An arginine projects from a helix of a Malvaceae pectinesterase inhibitor, offering a binder both a positive charge and a long side chain to lean against. The starting design, a minibinder of 71 residues, meets it with both of its helices.

Target sequence: MAIKFYTSFSLVFLAAAGTFLLSGQGAEARIFGNGLCRDSDYPMLCGKILKGAEFFTDPKLATGIYIKALIDETNKAKLRAAAFGQDAKVKACVSRYDDAIDNLLKSLNNLKQNDAGSLMSSLSAVVSSYGSCADEFADAGQRNPFAATTKYNSRMASNCLALASQIKS

Starting binder sequence: DDELDRLDELEDAIEQLFIALLQAKEDGDKELVRELKRILERLTDRWEEELERFLDDDDEDDEDEAAADDQ

Predicted complex (target, then binder):
């Protein structure tokens, strides 16, 4: 026995329209397949670094993945800088990369402790460390031999800050 | 992604040559040390060139995505 209170075609259309609107035809549905990366400064780079994890994780886990990627990249940048030899500005950049690694490790601990203020502070210090390497050459009026590396690391750190800012306290 | 794969290949080559440089220094082979330093400098310069191209392409992709999202 079919129990049909209303079988009118109008009710079916209204239900379908409601479902269509609730299925995220609004702004929520437009937070895209990239999800967590949408509001980052460099969404394509963010997605490439997270390798699809941005669809299936929360901001805290994504931030942790990103911090570890930054540690890995900064260690590689340090090795590349060491190949240039013993120039004082090159040595200064290696020291700035060490400072960045220290603050990235601190960021992992801040993340584990749910300390959003310290997390944002330590990640901001990472950005400053990359910029300080570039400033050594700019202040001397010299070409920065690590210009592309500086840009890459700074963009990754900016995206990491954007991910971290999405963590609910 | 072919650009990321190419960057990874350059990084691997740089890492292997750096290991070889450390071994050459330990062995006291000064000619090999000089040669490896020259090769490493060239590969690091190429890394910077390839990375700059990757970053430029990434900027274009972000602009195209923003334009396509513009209603």
């Amino acid at each position: 026995m079919a129990i049909k209170f209303y079988t009118s075609f109008s009710l079916v259309f209204l239900a379908a329209a409601g479902t269509f609107l609730l299925s995220g035809q609004g702004a929520e549905a437009r937070i895209f397949g990239n999800g967590l990366c949408r509001d980052s400064d460099y969404p394509m780079l963010c997605g490439k670094i997270l390798k699809g994890a941005e669809f299936f994780t929360d901001p805290k886990l994504a931030t942790g993945i990103y911090i570890k990627a930054l540690i890995d990249e900064t260690n590689k940048a340090k090795l590349r800088a060491a190949a240039f030899g013993q120039d004082a500005k090159v040595k200064a950049c290696v020291s700035r990369y060490d400072d960045a690694i220290d603050n990235l490790l601190k960021s992992l601990n801040n993340l584990k402790q749910n300390d959003a203020g310290s997390l944002m502070s330590s990640l901001s210090a990472v950005v400053s460390s990359y910029g300080s390497c570039a400033d050594e050459f700019a202040d001397a009026g010299q070409r920065n031999p690590f210009a592309a590396t500086t840009k890459y690391n700074s963009r990754m750190a900016s995206n990491c800050l954007a991910l971290a800012s999405q963590i609910k306290s | 992604d072919d650009e990321l794969d190419r960057l990874d290949e350059l990084e691997d080559a740089i890492e292997q040559l750096f290991i070889a440089l450390l071994q050459a220094k330990e062995d006291g082979d000064k000619e090999l040390v000089r040669e490896l330093k020259r090769i490493l400098e060239r590969l690091t310069d190429r890394w910077e060139e390839e990375l700059e191209r990757f970053l430029d392409d990434d900027d274009e992709d972000d602009e195209d995505e923003a334009a396509a999202d513009d209603q």

That arginine is target R80. Binder helix 1 lies along target K76, L79 and R80, while helix 2 runs from target F84, past A148 and Y152, to M44. All structures and effects described here come from comparing computed models, not from measurement. Each round edits the template, meaning the best design so far.

## Round 1: Position 11

E11->D is predicted to strengthen binding, and the edited design becomes the template. The glutamate rests against target K76 and forms a salt bridge with R80. Aspartate keeps both interactions and also packs against R80, although it lies near the like charge of target E73. Elsewhere, binder D8 pairs with target K76, and binder E15 and F18 reach target L79 and A83, respectively. The shorter acid may let helix 1 settle more snugly.

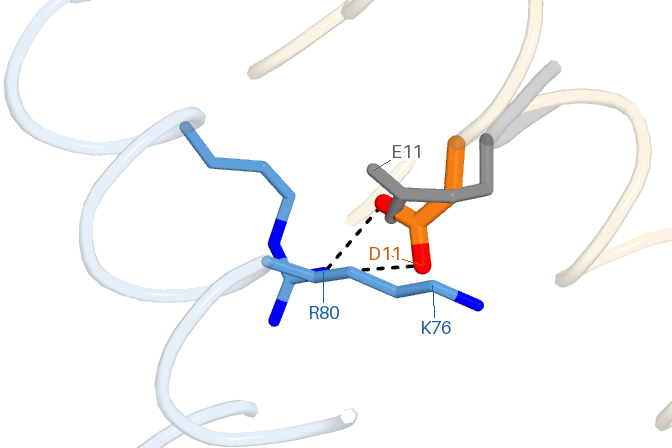
E11->D beside target K76 and R80, with the old side chain in gray, the new one in orange and target residues in blue. Here and below, any dashes link polar atoms that lie close in one sampled model; the text follows the consensus of the predictions, so the two can differ.

## Round 2: Position 62

D62->N is predicted to stabilize the complex and is carried forward. Both residues touch target M44 and hydrogen-bond to its backbone. The edit removes a charge from a very acidic stretch of the binder, but the unchanged contacts do not explain the gain.

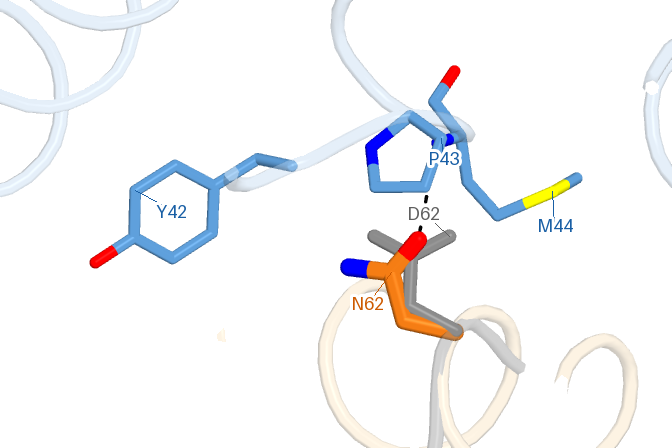
D62->N near target Y42, P43 and M44, with the old binder laid onto the new pose.

## Round 3: Positions 21 and 54

With L21->W and F54->L, the design is expected to be a weaker binder, so the template stands. Position 21 has no lasting contact with the target in either form. Binder F54 lies against target L45, K48 and Y152, whereas leucine only grazes K48. New salt bridges form elsewhere, but binder E48 loses part of its hold. The missing ring is the likelier cause, though neither edit is tested alone.

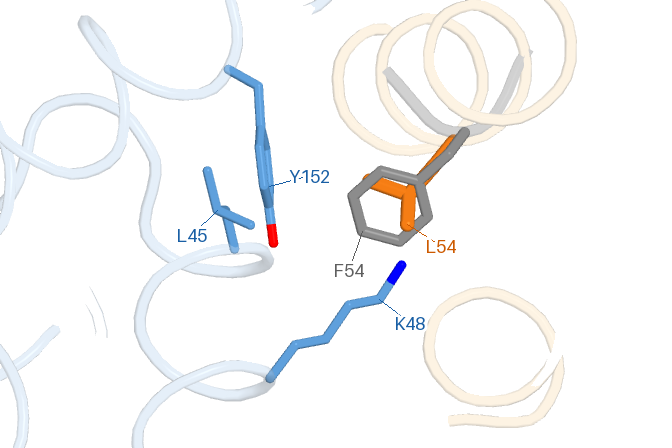
F54->L with target L45, K48 and Y152.

## Round 4: Position 55

L55->Q is predicted to weaken binding greatly and is dropped. Leucine sits against target A148, K151 and Y152. Glutamine still touches the latter two and hydrogen-bonds to the backbone of A148 and Y152, but the pose shifts and binder F18 leaves target A82 and A83. On this template, satisfying the amide may come at the cost of distant packing.

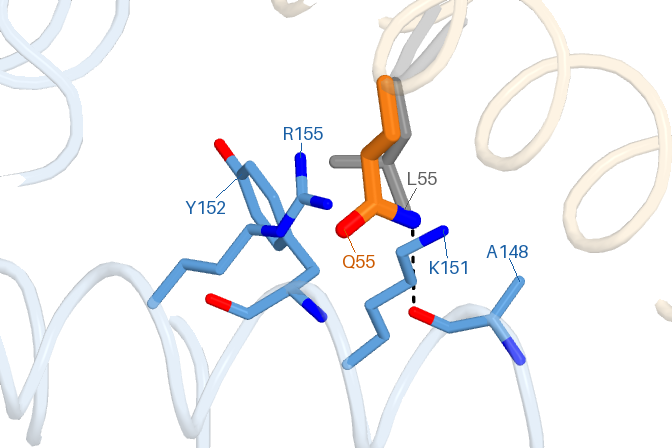
L55->Q among target A148, K151, Y152 and R155.

## Round 5: Position 44

T44->I is predicted to be highly damaging, and the template keeps its threonine. That residue packs against target R80 and F84, while isoleucine merely brushes R80, A83 and F84. Binder W47 also loses its hydrogen bond to target T149, and binder F18 parts from target A83. In these surroundings, the larger side chain seems to disturb its neighbors without seating itself.

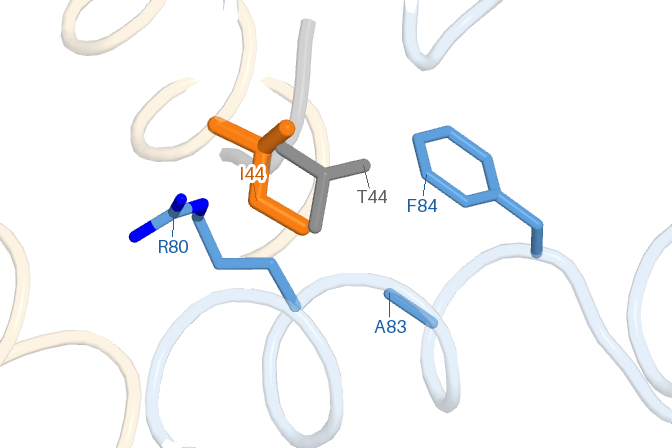
T44->I facing target R80, A83 and F84.

## Round 6: Position 41

E41->R is predicted to leave binding about the same and is not adopted. Either side chain leans on target F84, suggesting that this contact depends little on charge. Binder F18 and E48 shed some contacts at no evident cost.

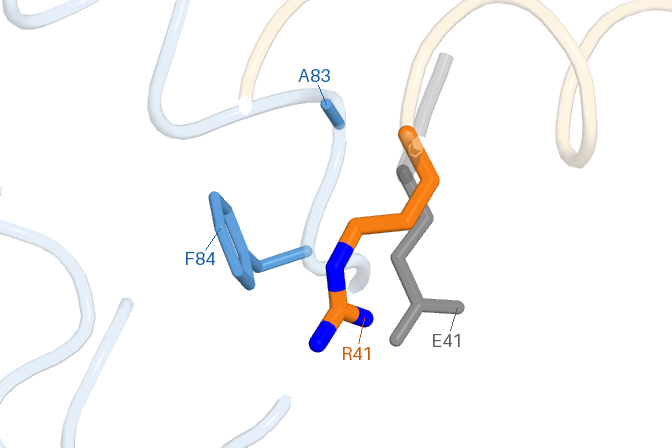
E41->R next to target A83 and F84.

## Round 7: Position 47

W47->Y is predicted to be advantageous and enters the template. Tryptophan lies against target R80 and hydrogen-bonds to target T149. Tyrosine preserves the packing but makes its hydrogen bond to R80 itself, and binder L55 gains contact with target R155. A phenol plausibly suits the arginine because it offers both a flat face and an oxygen that can accept a hydrogen bond.

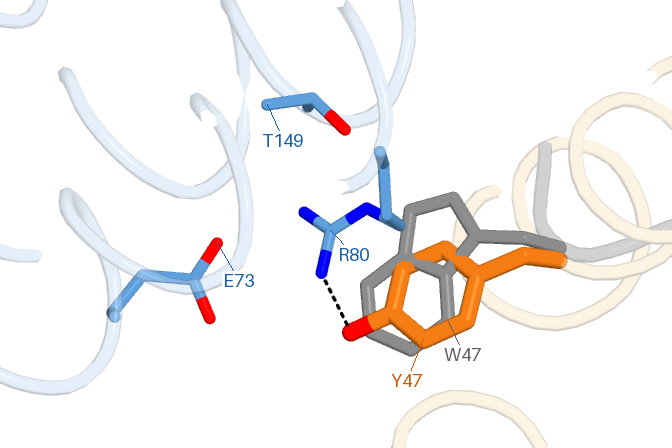
W47->Y with target E73, R80 and T149, the old binder superimposed on the new pose.

## Round 8: Position 57

D57->E is predicted to be tolerated without benefit, leaving the template unchanged. Neither acid engages the target steadily, so the extra methylene probably has nothing to act on.

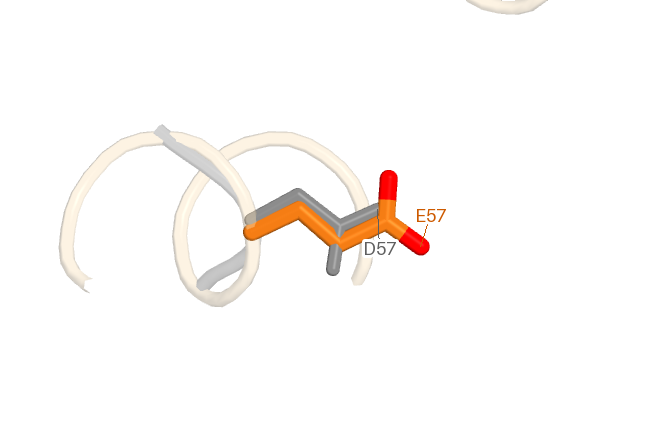
D57->E, with the old binder laid onto the new pose and no target residue close enough to draw.

## Round 9: Position 48

E48->P is predicted to destabilize the complex severely and is rejected. The glutamate nestles against target P145, F146 and A148, hydrogen-bonding to the backbone of A147, A148 and T149 and to the T149 side chain. Here a target loop turns into a helix, whose exposed backbone NH groups are natural partners for a carboxylate. Proline cannot supply those bonds and may also distort binder helix 2. The variant cannot be placed reliably on the target, so its contacts are unknown.

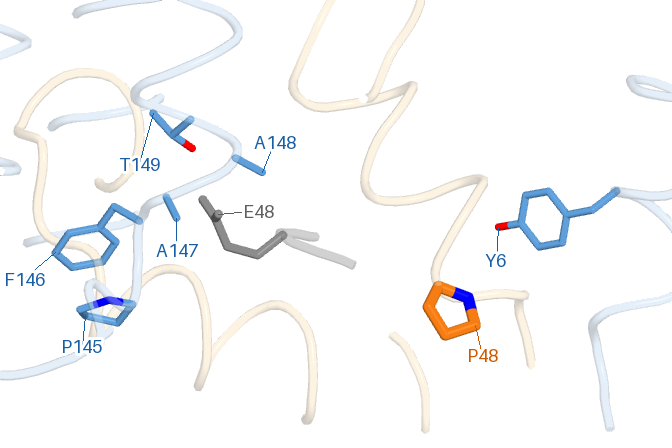
E48->P laid onto the earlier design's pose, near target Y6 and P145 through T149.

## Round 10: Positions 21 and 71

Together, L21->H and Q71->L have little effect on predicted binding, and neither is kept. Position 21 in helix 1 and position 71 at the binder's tip lack persistent target contacts before and after, which probably accounts for the indifference.

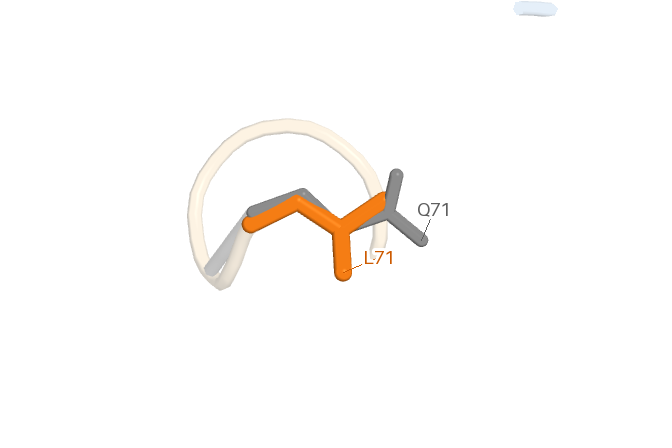
Q71->L, with the old binder superimposed on the new pose and no target residue within drawing range.

## Round 11: Positions 41 and 62

A design carrying E41->R and N62->D is expected to bind about as well as the template, which stays. Arginine retains the contact with target F84 and adds a hydrogen bond to its backbone, while aspartate holds target M44 just as asparagine does. Binder D58 gains a salt bridge to target K48, and binder L55 loses target R155. Undoing the edit of round 2 thus shows no net cost here, perhaps because the new contacts compensate.

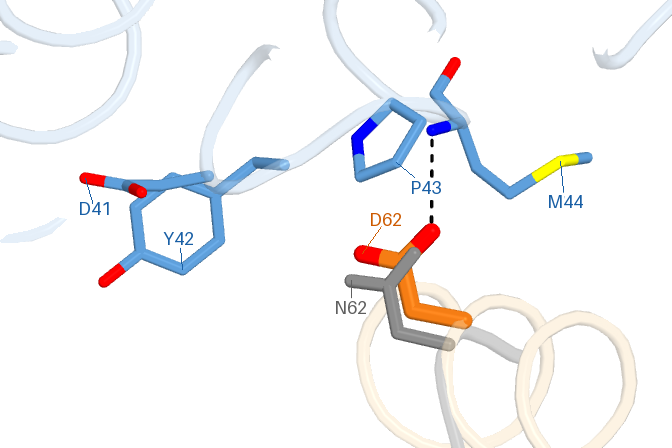
N62->D alongside target D41, Y42, P43 and M44.

## Round 12: Positions 44 and 58

T44->I combined with D58->M is predicted to strengthen binding, and both edits join the template. Binder T44 by now touches only target F84, whereas isoleucine packs against R80, A83 and F84. Binder D58 contacts target L45 and hydrogen-bonds to its backbone; methionine trades this for packing against target M44 and K48.

Added nonpolar contact at both sites is a reasonable explanation. The isoleucine that sits poorly in round 5 now has both Y47 and M58 in the same helix, and either could alter its fit. Neither edit in this pair can be credited alone.

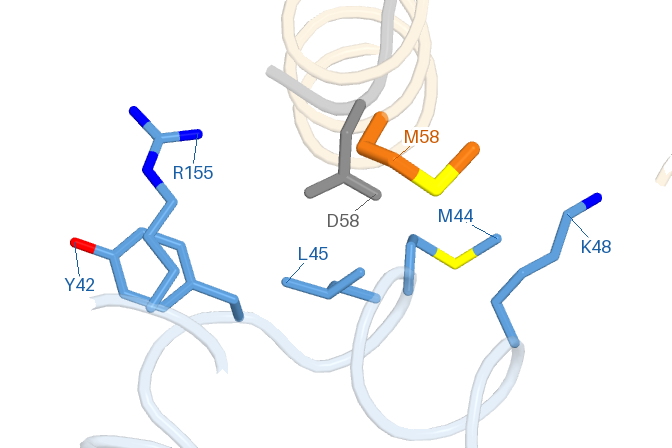
D58->M amid target Y42, M44, L45, K48 and R155.

## Round 13: Positions 55 and 62

The pairing of L55->Q with N62->D is predicted to be tolerated, with no gain, and the template is retained. Glutamine again hydrogen-bonds to the backbone of target A148 and Y152 while keeping leucine's contacts with K151 and Y152. Aspartate maintains the hold on target M44. Unlike in round 4, the pose holds and binder F18 keeps its partners, which suggests that the cost of glutamine depends on the rest of the binder.

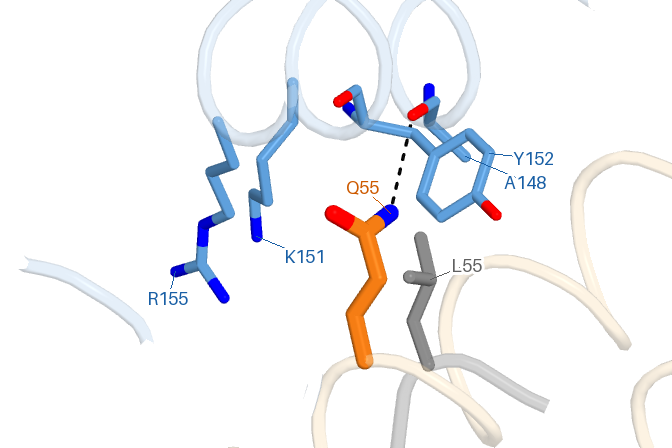
L55->Q beside target A148, K151, Y152 and R155.

## Round 14: Positions 15 and 65

E15->K and E65->D leave the predicted stability of the complex much as it is, and are set aside. Lysine lies against target L79 as glutamate does, presumably through the hydrocarbon stem they share. Binder E65 only skims target M44, and aspartate loses even that touch.

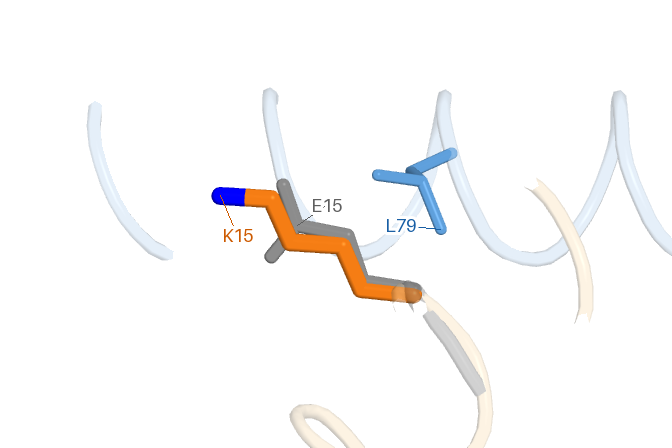
E15->K against target L79.

## Round 15: Position 70

D70->Y is predicted neither to strengthen nor to weaken binding, so the aspartate remains. This end of helix 2 makes no sustained contact with either residue in place, and the ring apparently finds no surface to cover.

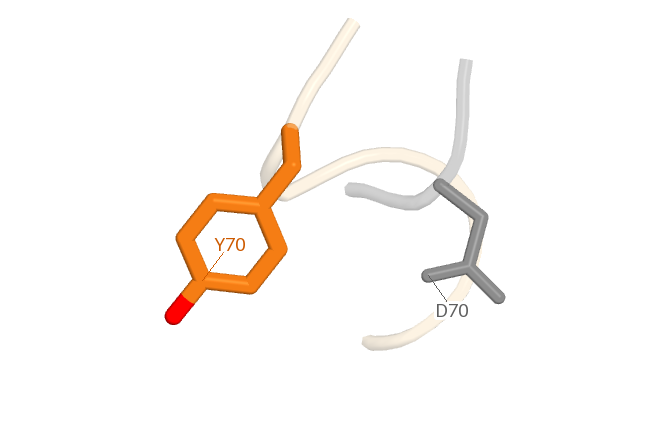
D70->Y, with the old binder laid onto the new pose and no target residue near enough to show.

## Round 16: Position 48

With E48->Y, the design is expected to be a far weaker binder, and the edit is discarded. Tyrosine keeps a hydrogen bond to target T149 but gives up glutamate's bonds to the backbone of A147 through T149. It instead hydrogen-bonds to target R80 and packs against R80 and F84. The pose shifts, breaking the salt bridge from binder D8 to target K76 and drawing binder F18 and L40 off target A83. Taken with the proline result, this points to the carboxylate's grip on the backbone as an anchor.

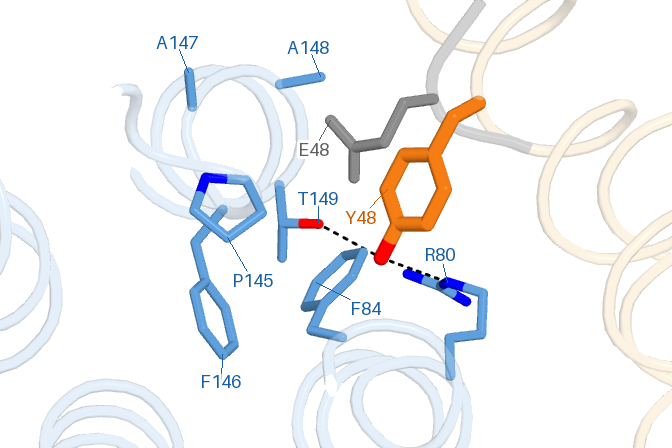
E48->Y with target R80, F84 and P145 through T149.

## What the target asks of a binder

The best design is the template from round 12, carrying E11->D, T44->I, W47->Y, D58->M and D62->N. It is expected to be a far stronger binder than the starting design, and its interface is modelled with confidence.

Final binder sequence: DDELDRLDELDDAIEQLFIALLQAKEDGDKELVRELKRILERLIDRYEEELERFLDDMDEDNEDEAAADDQ

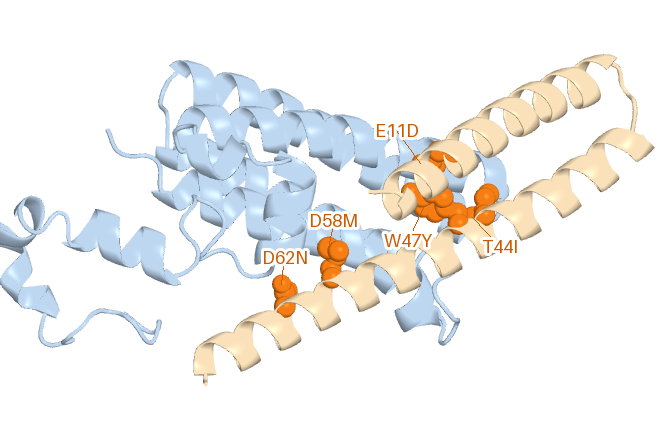
The whole final complex, with the target in pale blue, the binder in pale orange and side chains that differ from the start as orange spheres.

The predictions favor glutamate at binder position 48, where it meets the exposed backbone of target A147 through T149. Around target R80, they favor a short acid at position 11 and tyrosine at 47, with binder I14 packing alongside. An aromatic ring appears preferable at 54, against target L45, K48 and Y152. Isoleucine at 44 and methionine at 58 are favored as a pair in the presence of binder Y47. Asparagine at 62 is favored as a single edit, though its reversal is tolerated alongside others.

Several positions support the modelled interface without having been edited. Binder F18 covers target L79, A82 and A83, and binder L51 lies against target A148, T149 and Y152. Binder acids D8, E52 and D59 pair with target K76, K151 and R155, respectively.

The predictions argue against proline or tyrosine at binder position 48, and probably against leucine at 54. Leucine is the safer choice at 55, since glutamine there, like isoleucine at 44, can be very costly in some backgrounds. Charge reversals at 15 and 41 offer little, as do edits at 57, 70 and 71, which make no steady contact with the target.